# Editing a minibinder against a viral helix-turn-helix protein

The target is a putative DNA-binding, helix-turn-helix domain-containing protein from a viral metagenome.

Target sequence: MLMELLDRIKTAQEVHGWSDGEFAQQLGLSQSVLSRIKRGLRPLDNVRFLRAVAQAMPELRWHIAEYVIGGNGEHAEIRH

Starting binder: SEEEPDPDQPPEEALASYLSGVDLVKELVKFYVRRKFPKKKARRIIKAINRIVKRWEKRGRRAARRGKNARYFQALLRGFVQDLRRLIRAAQ

The predicted pose of the binder on its target:
């Protein structure tokens, strides 16, 4: 589910000890863009975002792969 | 650093972004497959993934030659992901 991946991303940020500004820097994003993603105001299925997360947080690679391929709930069928 | 497709993006930049996305999804799916399936079966699935990747890279290059926009490439990437999902579901 989208919220499950978002929760894991937020938890990983806490484990890394990153402020929102530091996390945005690790991802190569503006802080405002990151804030909107975390609040669910922008979709998670952006490949650039998922690439940045996988690179900054290699421990999330499995959960990202599950999100993309495993069909977690409402995202099993990407709408065209 | 855009989170969503830029409709003014030149076709060549859209293609590069699309191919980068194909590569990312390919590596994630291979990572998933290697953990999910026995070694021999995972190897067969990875060969099929490589064939699917080549097909969708070709589709992307063709779309760029035809001047398709960023929204088209977003839809193309979604089609690629669906193709891989069908492969994985069939292998389970």
């Amino acid at each position: 589910m989208l919220m499950e991946l978002l929760d894991r991303i937020k938890t990983a940020q806490e484990v890394h000890g990153w402020s929102d500004g530091e996390f945005a820097q690790q991802l190569g994003l503006s802080q405002s863009v990151l804030s909107r993603i975390k609040r669910g105001l922008r979709p998670l299925d952006n490949v650039r975002f998922l690439r940045a997360v996988a690179q900054a947080m290699p421990e999330l690679r499995w959960h990202i792969a599950e999100y993309v391929i495993g069909g977690n709930g409402e995202h099993a069928e990407i709408r065209h | 650093s855009e989170e969503e497709p830029d409709p003014d993006q030149p076709p060549e930049e859209a293609l590069a972004s699309y191919l980068s996305g194909v590569d990312l999804v390919k590596e994630l799916v291979k990572f998933y497959v290697r953990r999910k399936f026995p070694k021999k079966k995972a190897r067969r699935i990875i060969k099929a993934i490589n064939r699917i990747v080549k097909r969708w890279e070709k589709r992307g290059r063709r779309a760029a030659r035809r001047g398709k926009n960023a929204r088209y490439f977003q839809a193309l990437l979604r089609g690629f992901v669906q193709d891989l999902r069908r492969l994985i579901r069939a292998a389970q």

Every structure and binding effect described here is computed, not measured.

## Round 1: E to H at position 3

With E to H at position 3, the modelled interface improves. In this binder loop, E3 rests against target R42, whereas H3 has no steady partner, so the contacts do not explain the gain. This design becomes the parent.

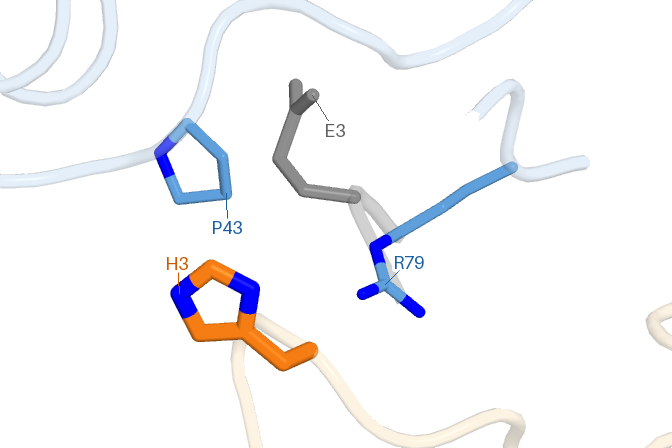
E to H at position 3 near target P43 and R79, with the old binder overlaid on the new pose, the old side chain gray, the new one orange and target residues blue. These views use one predicted model apiece and draw its polar contacts as dashes; some don't hold up in repeat predictions, and the text doesn't count them.

## Round 2: L to R at position 24

Changing L to R at position 24 makes a far poorer predicted binder. L24, in the binder's first helix, lies against target V47 and R51; with arginine, the complex cannot be modelled reliably. A positive charge probably suits neither neighbor. The parent stays.

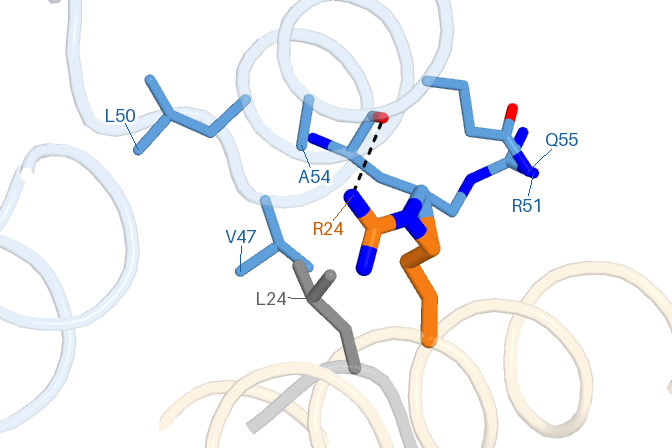
L to R at position 24, with target V47, L50, R51, A54 and Q55.

## Round 3: L to F at position 24

L to F at position 24 is predicted to boost binding greatly. Phenylalanine keeps target V47 and R51 and adds L50 and A54, while binder V25 also reaches V47. The broad ring seems to cover this largely nonpolar patch more fully. F24 is carried forward.

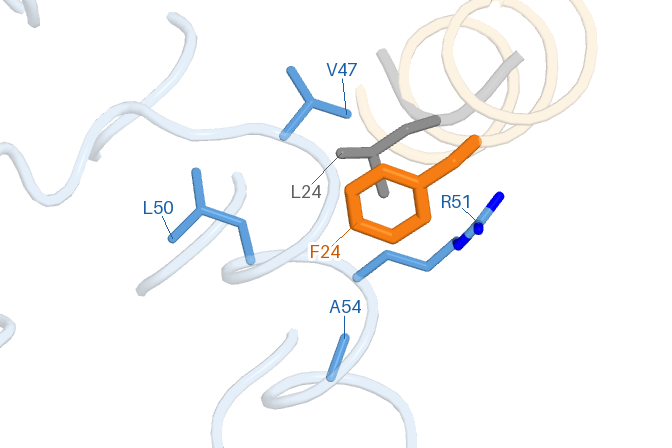
L to F at position 24, with target V47, L50, R51 and A54.

## Round 4: Y to M at position 32

The modelled interface deteriorates with Y to M at position 32. From the first helix, Y32 spans target W62, A65, E66 and I69. Methionine loses E66 and the pose shifts, suggesting that a flexible chain braces this surface less well than a ring. Y32 stays.

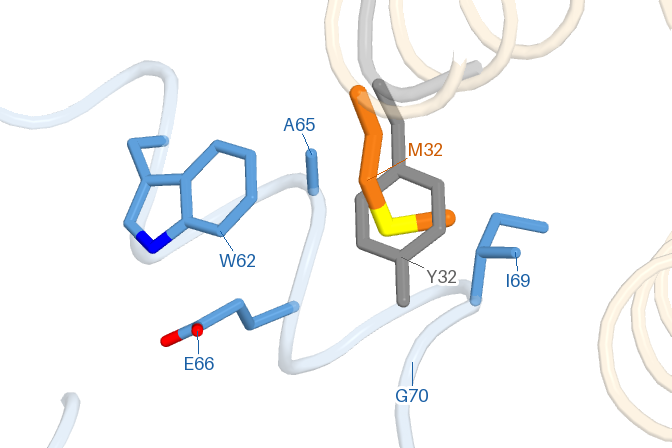
Y to M at position 32, with target W62, A65, E66, I69 and G70.

## Round 5: F to E at position 24, R to N at position 89

Together, F to E at position 24 and R to N at position 89 give a much poorer predicted binder. No dependable pose emerges. R89, in the binder's third helix, only grazes target G71, so a charge replacing F24 on its nonpolar patch is the likelier cause, though the edits are not separated. Neither is kept.

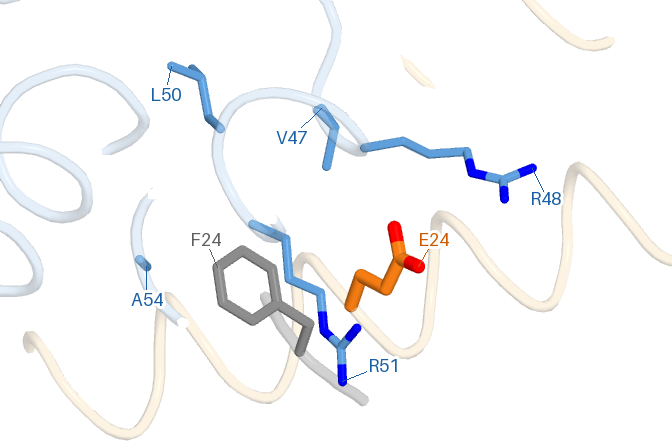
F to E at position 24, with target V47, R48, L50, R51 and A54.

## Round 6: P to T at position 10, F to L at position 24

P to T at position 10 with F to L at position 24 is predicted to diminish binding sharply. Binder loop position 10 has no steady contact either way. Leucine gives up target L50 and A54, and the pose shifts, pulling binder V25 and L77 off target V47. This mirrors round 3, pointing to the lost ring. The parent stands.

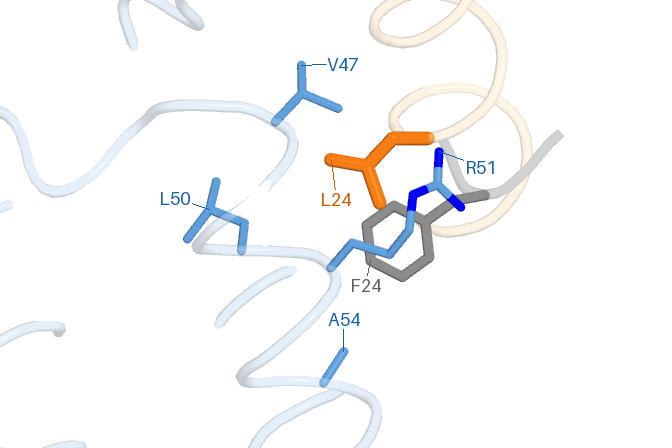
F to L at position 24, with target V47, L50, R51 and A54.

## Round 7: S to I at position 20, Y to T at position 32

Under S to I at position 20 and Y to T at position 32, the modelled interface deteriorates severely. The binder finds no convincing placement. Its first-helix S20 only brushes target R51 in the parent, while threonine is probably too short to cover Y32's patch, but either edit could contribute. Both are dropped.

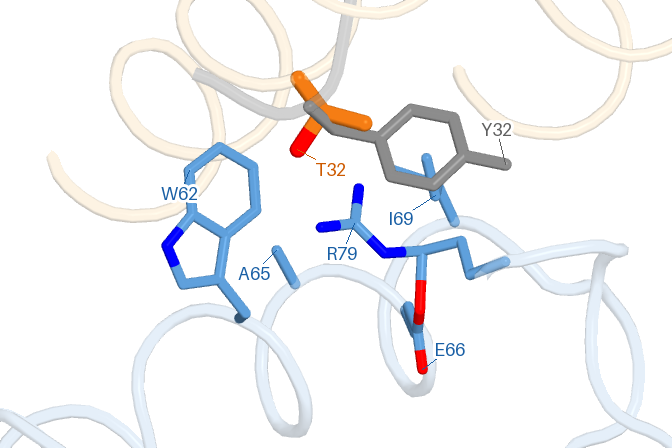
Y to T at position 32, with target W62, A65, E66, I69 and R79.

## Round 8: F to Y at position 24

F to Y at position 24 yields a poorer predicted binder. Of phenylalanine's four target partners, tyrosine keeps only R51. Its added hydroxyl may fit badly among V47, L50 and A54, so an aromatic ring alone seems insufficient. F24 remains.

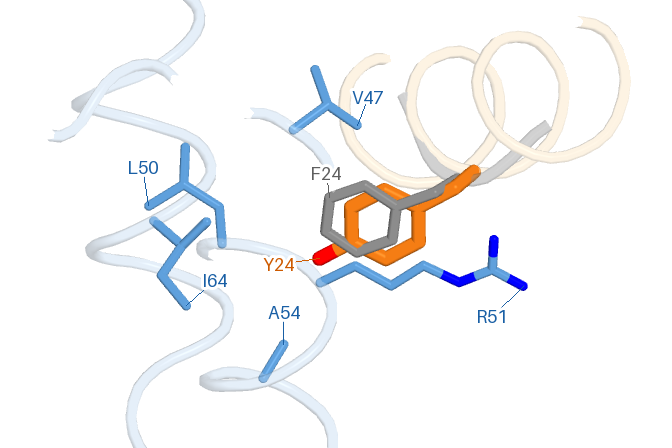
F to Y at position 24, with target V47, L50, R51, A54 and I64.

## Round 9: Y to L at position 32, R to K at position 85

Combining Y to L at position 32 with R to K at position 85 is predicted to diminish binding substantially. L32 keeps tyrosine's partners, but the pose shifts. In the binder's third helix, R85 hydrogen-bonds to the backbone of target V68 and G71; lysine loses both bonds and only leans on I69. Arginine's branched tip may matter here, though its role is not isolated. Neither edit is retained.

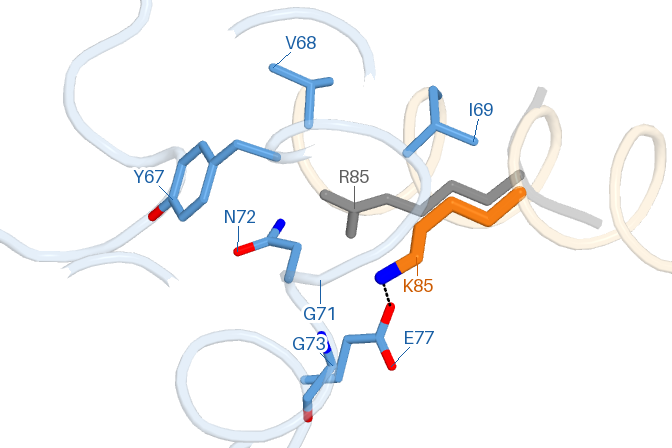
R to K at position 85, with target Y67, V68, I69, G71, N72, G73 and E77.

## Round 10: F to Q at position 24

The modelled interface deteriorates badly after F to Q at position 24. No trustworthy pose remains. Glutamine is uncharged, so polarity itself appears unwelcome on the patch around target V47 and L50. The parent is unchanged.

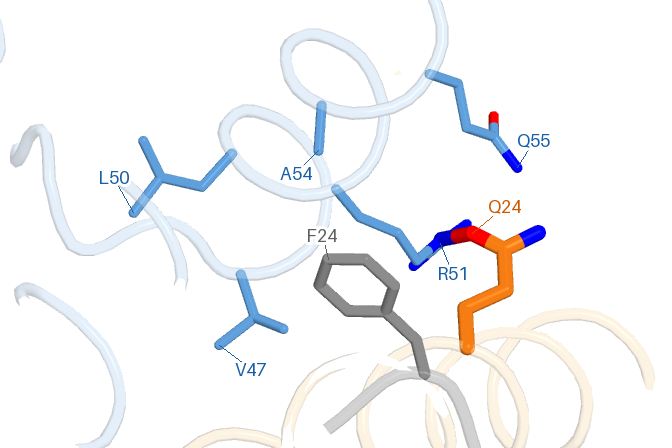
F to Q at position 24, with target V47, L50, R51, A54 and Q55.

## Round 11: G to S at position 21, V to A at position 29

G to S at position 21 plus V to A at position 29 makes a better predicted binder. Both sit in the first helix. G21 scarcely meets target V47 and R51, whereas serine hydrogen-bonds to target H80, and A29 preserves valine's contact with target I69. Binder H3, Y32 and K36 gain target N46, G70 and W62 respectively, while binder I88 leaves I69. The new bond may help, but credit belongs to the pair, and both enter the parent.

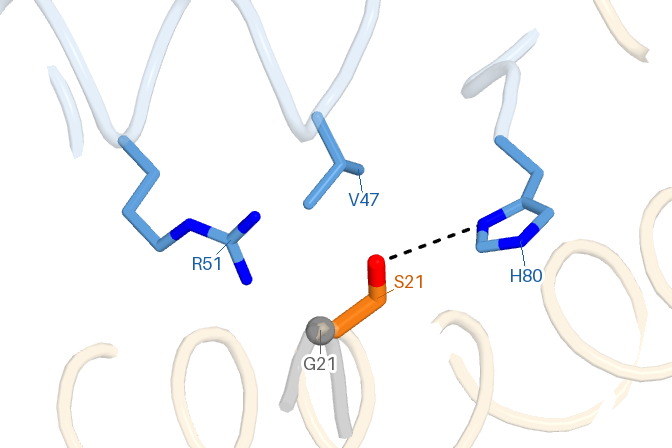
G to S at position 21, with target V47, R51 and H80.

## Round 12: E to D at position 4

E to D at position 4 leaves predicted binding essentially unchanged. This binder loop residue trades a salt bridge with target R79 for one with R42, and binder H3 loses target N46. One charge pair seems to substitute for the other. E4 stays.

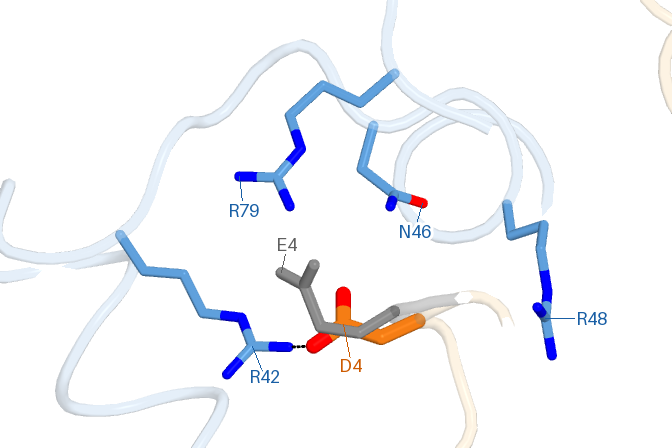
E to D at position 4, with target R42, N46, R48 and R79.

## Round 13: L to E at position 28

L to E at position 28 is predicted to diminish binding. First-helix L28 nestles against target I64, A65 and V68. Glutamate forms a salt bridge with target R61 but abandons I64 and V68, and binder F24 loses target A54. The bridge apparently cannot repay the lost nonpolar packing, and L28 is retained.

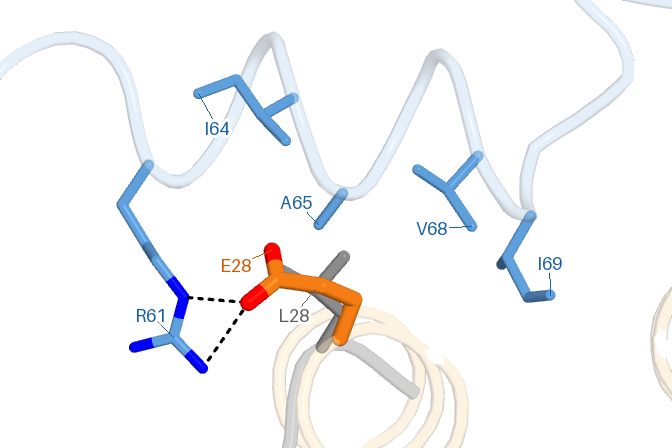
L to E at position 28, with target R61, I64, A65, V68 and I69.

## Round 14: E to D at position 4, F to I at position 31

With E to D at position 4 and F to I at position 31, the modelled interface holds about level. This time D4 has no steady partner. In the first helix, F31 touches target R61 and W62, while isoleucine touches W62 and A65. Since D4 alone makes little difference, position 31 seems to tolerate another nonpolar shape. The parent is kept.

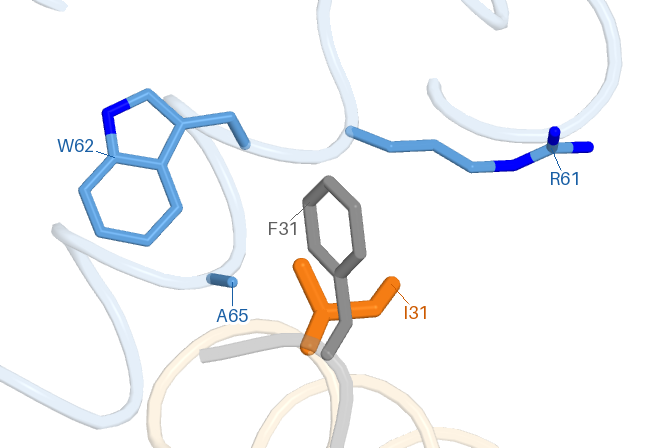
F to I at position 31, with target R61, W62 and A65.

## Round 15: I to V at position 46

I to V at position 46 gives a comparable predicted binder. Neither side chain, in the binder's second helix, steadily contacts the target, which probably explains the indifference. I46 stays.

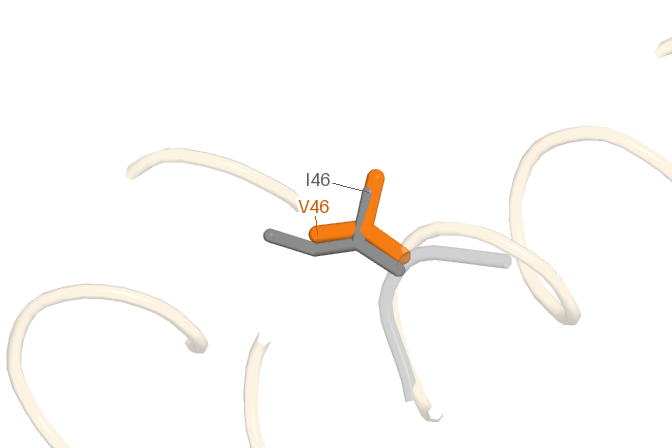
I to V at position 46, with no target residue close enough to draw.

## Round 16: F to A at position 24

For F to A at position 24, the modelled interface deteriorates. Alanine keeps target V47 and R51 but misses L50 and A54. Binder D23 and E27 form new salt bridges with R51, perhaps explaining why the loss is milder than with leucine in round 6, although the parents differ. F24 remains.

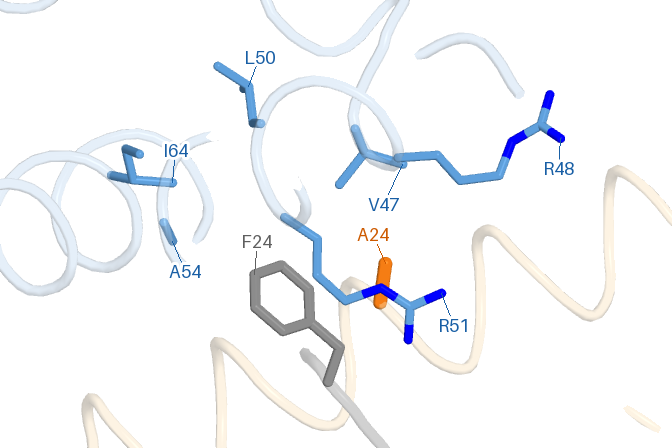
F to A at position 24, with target V47, R48, L50, R51, A54 and I64.

## Round 17: S to Y at position 21, Y to L at position 32

A poorer predicted binder results from S to Y at position 21 with Y to L at position 32. Y21 exchanges the hydrogen bond to target H80 for packing against V47, R48 and R51, possibly crowding binder V25 off V47. L32 loses target G70. Either edit could be responsible, and neither is kept.

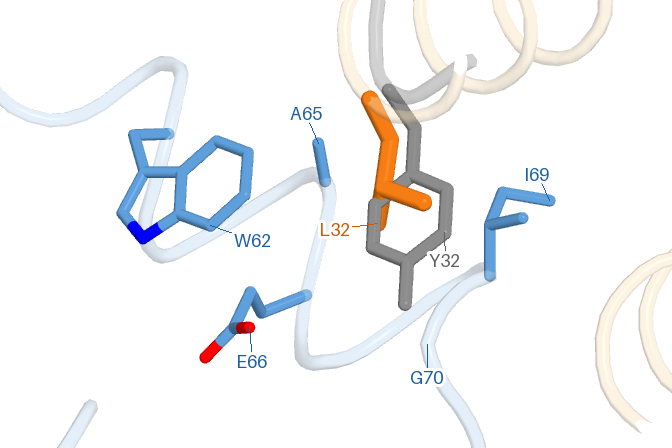
Y to L at position 32, with target W62, A65, E66, I69 and G70.

## Round 18: F to Y at position 31, Y to I at position 32

F to Y at position 31 alongside Y to I at position 32 is predicted to diminish binding markedly. Y31 still meets target R61 and W62, and I32 loses only target G70. So small a contact change does not explain so large a decline. Both edits are discarded.

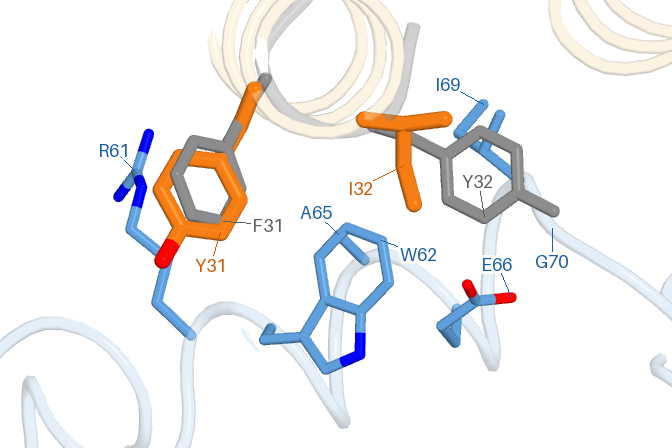
Y to I at position 32 and F to Y at position 31, with target R61, W62, A65, E66, I69 and G70.

## The final design

The best design comes from round 11 and carries H3, S21, F24 and A29. It is a far better predicted binder than the start, with a confidently modelled interface.

Final binder: SEHEPDPDQPPEEALASYLSSVDFVKELAKFYVRRKFPKKKARRIIKAINRIVKRWEKRGRRAARRGKNARYFQALLRGFVQDLRRLIRAAQ

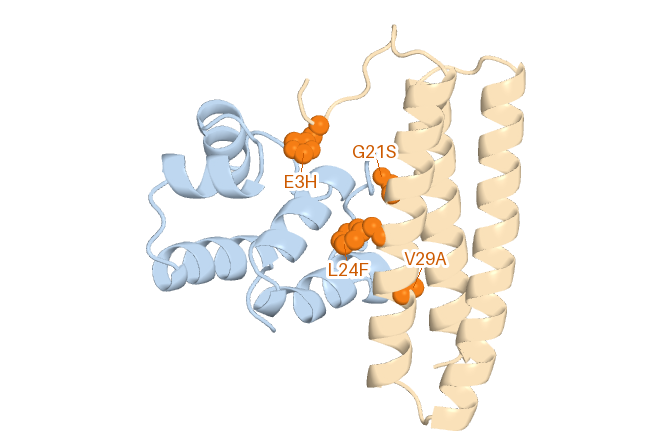
The final complex, with the target pale blue, the binder pale orange and side chains that differ from the start as orange spheres.

## What this target wants

The predictions favor a largely nonpolar face on the binder's first helix. Position 24 prefers phenylalanine, covering target V47, L50, R51 and A54; every smaller, polar or charged alternative tried fares worse, even tyrosine. Position 28 favors leucine against target I64, A65 and V68. Position 32 favors tyrosine across target W62 to G70: every design replacing it declines, although only methionine is tested alone. Position 31 accepts phenylalanine or isoleucine beside target W62.

Around this core, the models favor S21, bonded to target H80, together with A29, and arginine at position 85, bonded to the target's V68 backbone, though all this evidence comes from paired edits. Histidine is preferred to glutamate at position 3 for unclear reasons, while positions 4 and 46 tolerate conservative swaps. Above all, the predictions argue against putting polar groups at position 24 or trading the nonpolar packing at position 28 for a salt bridge.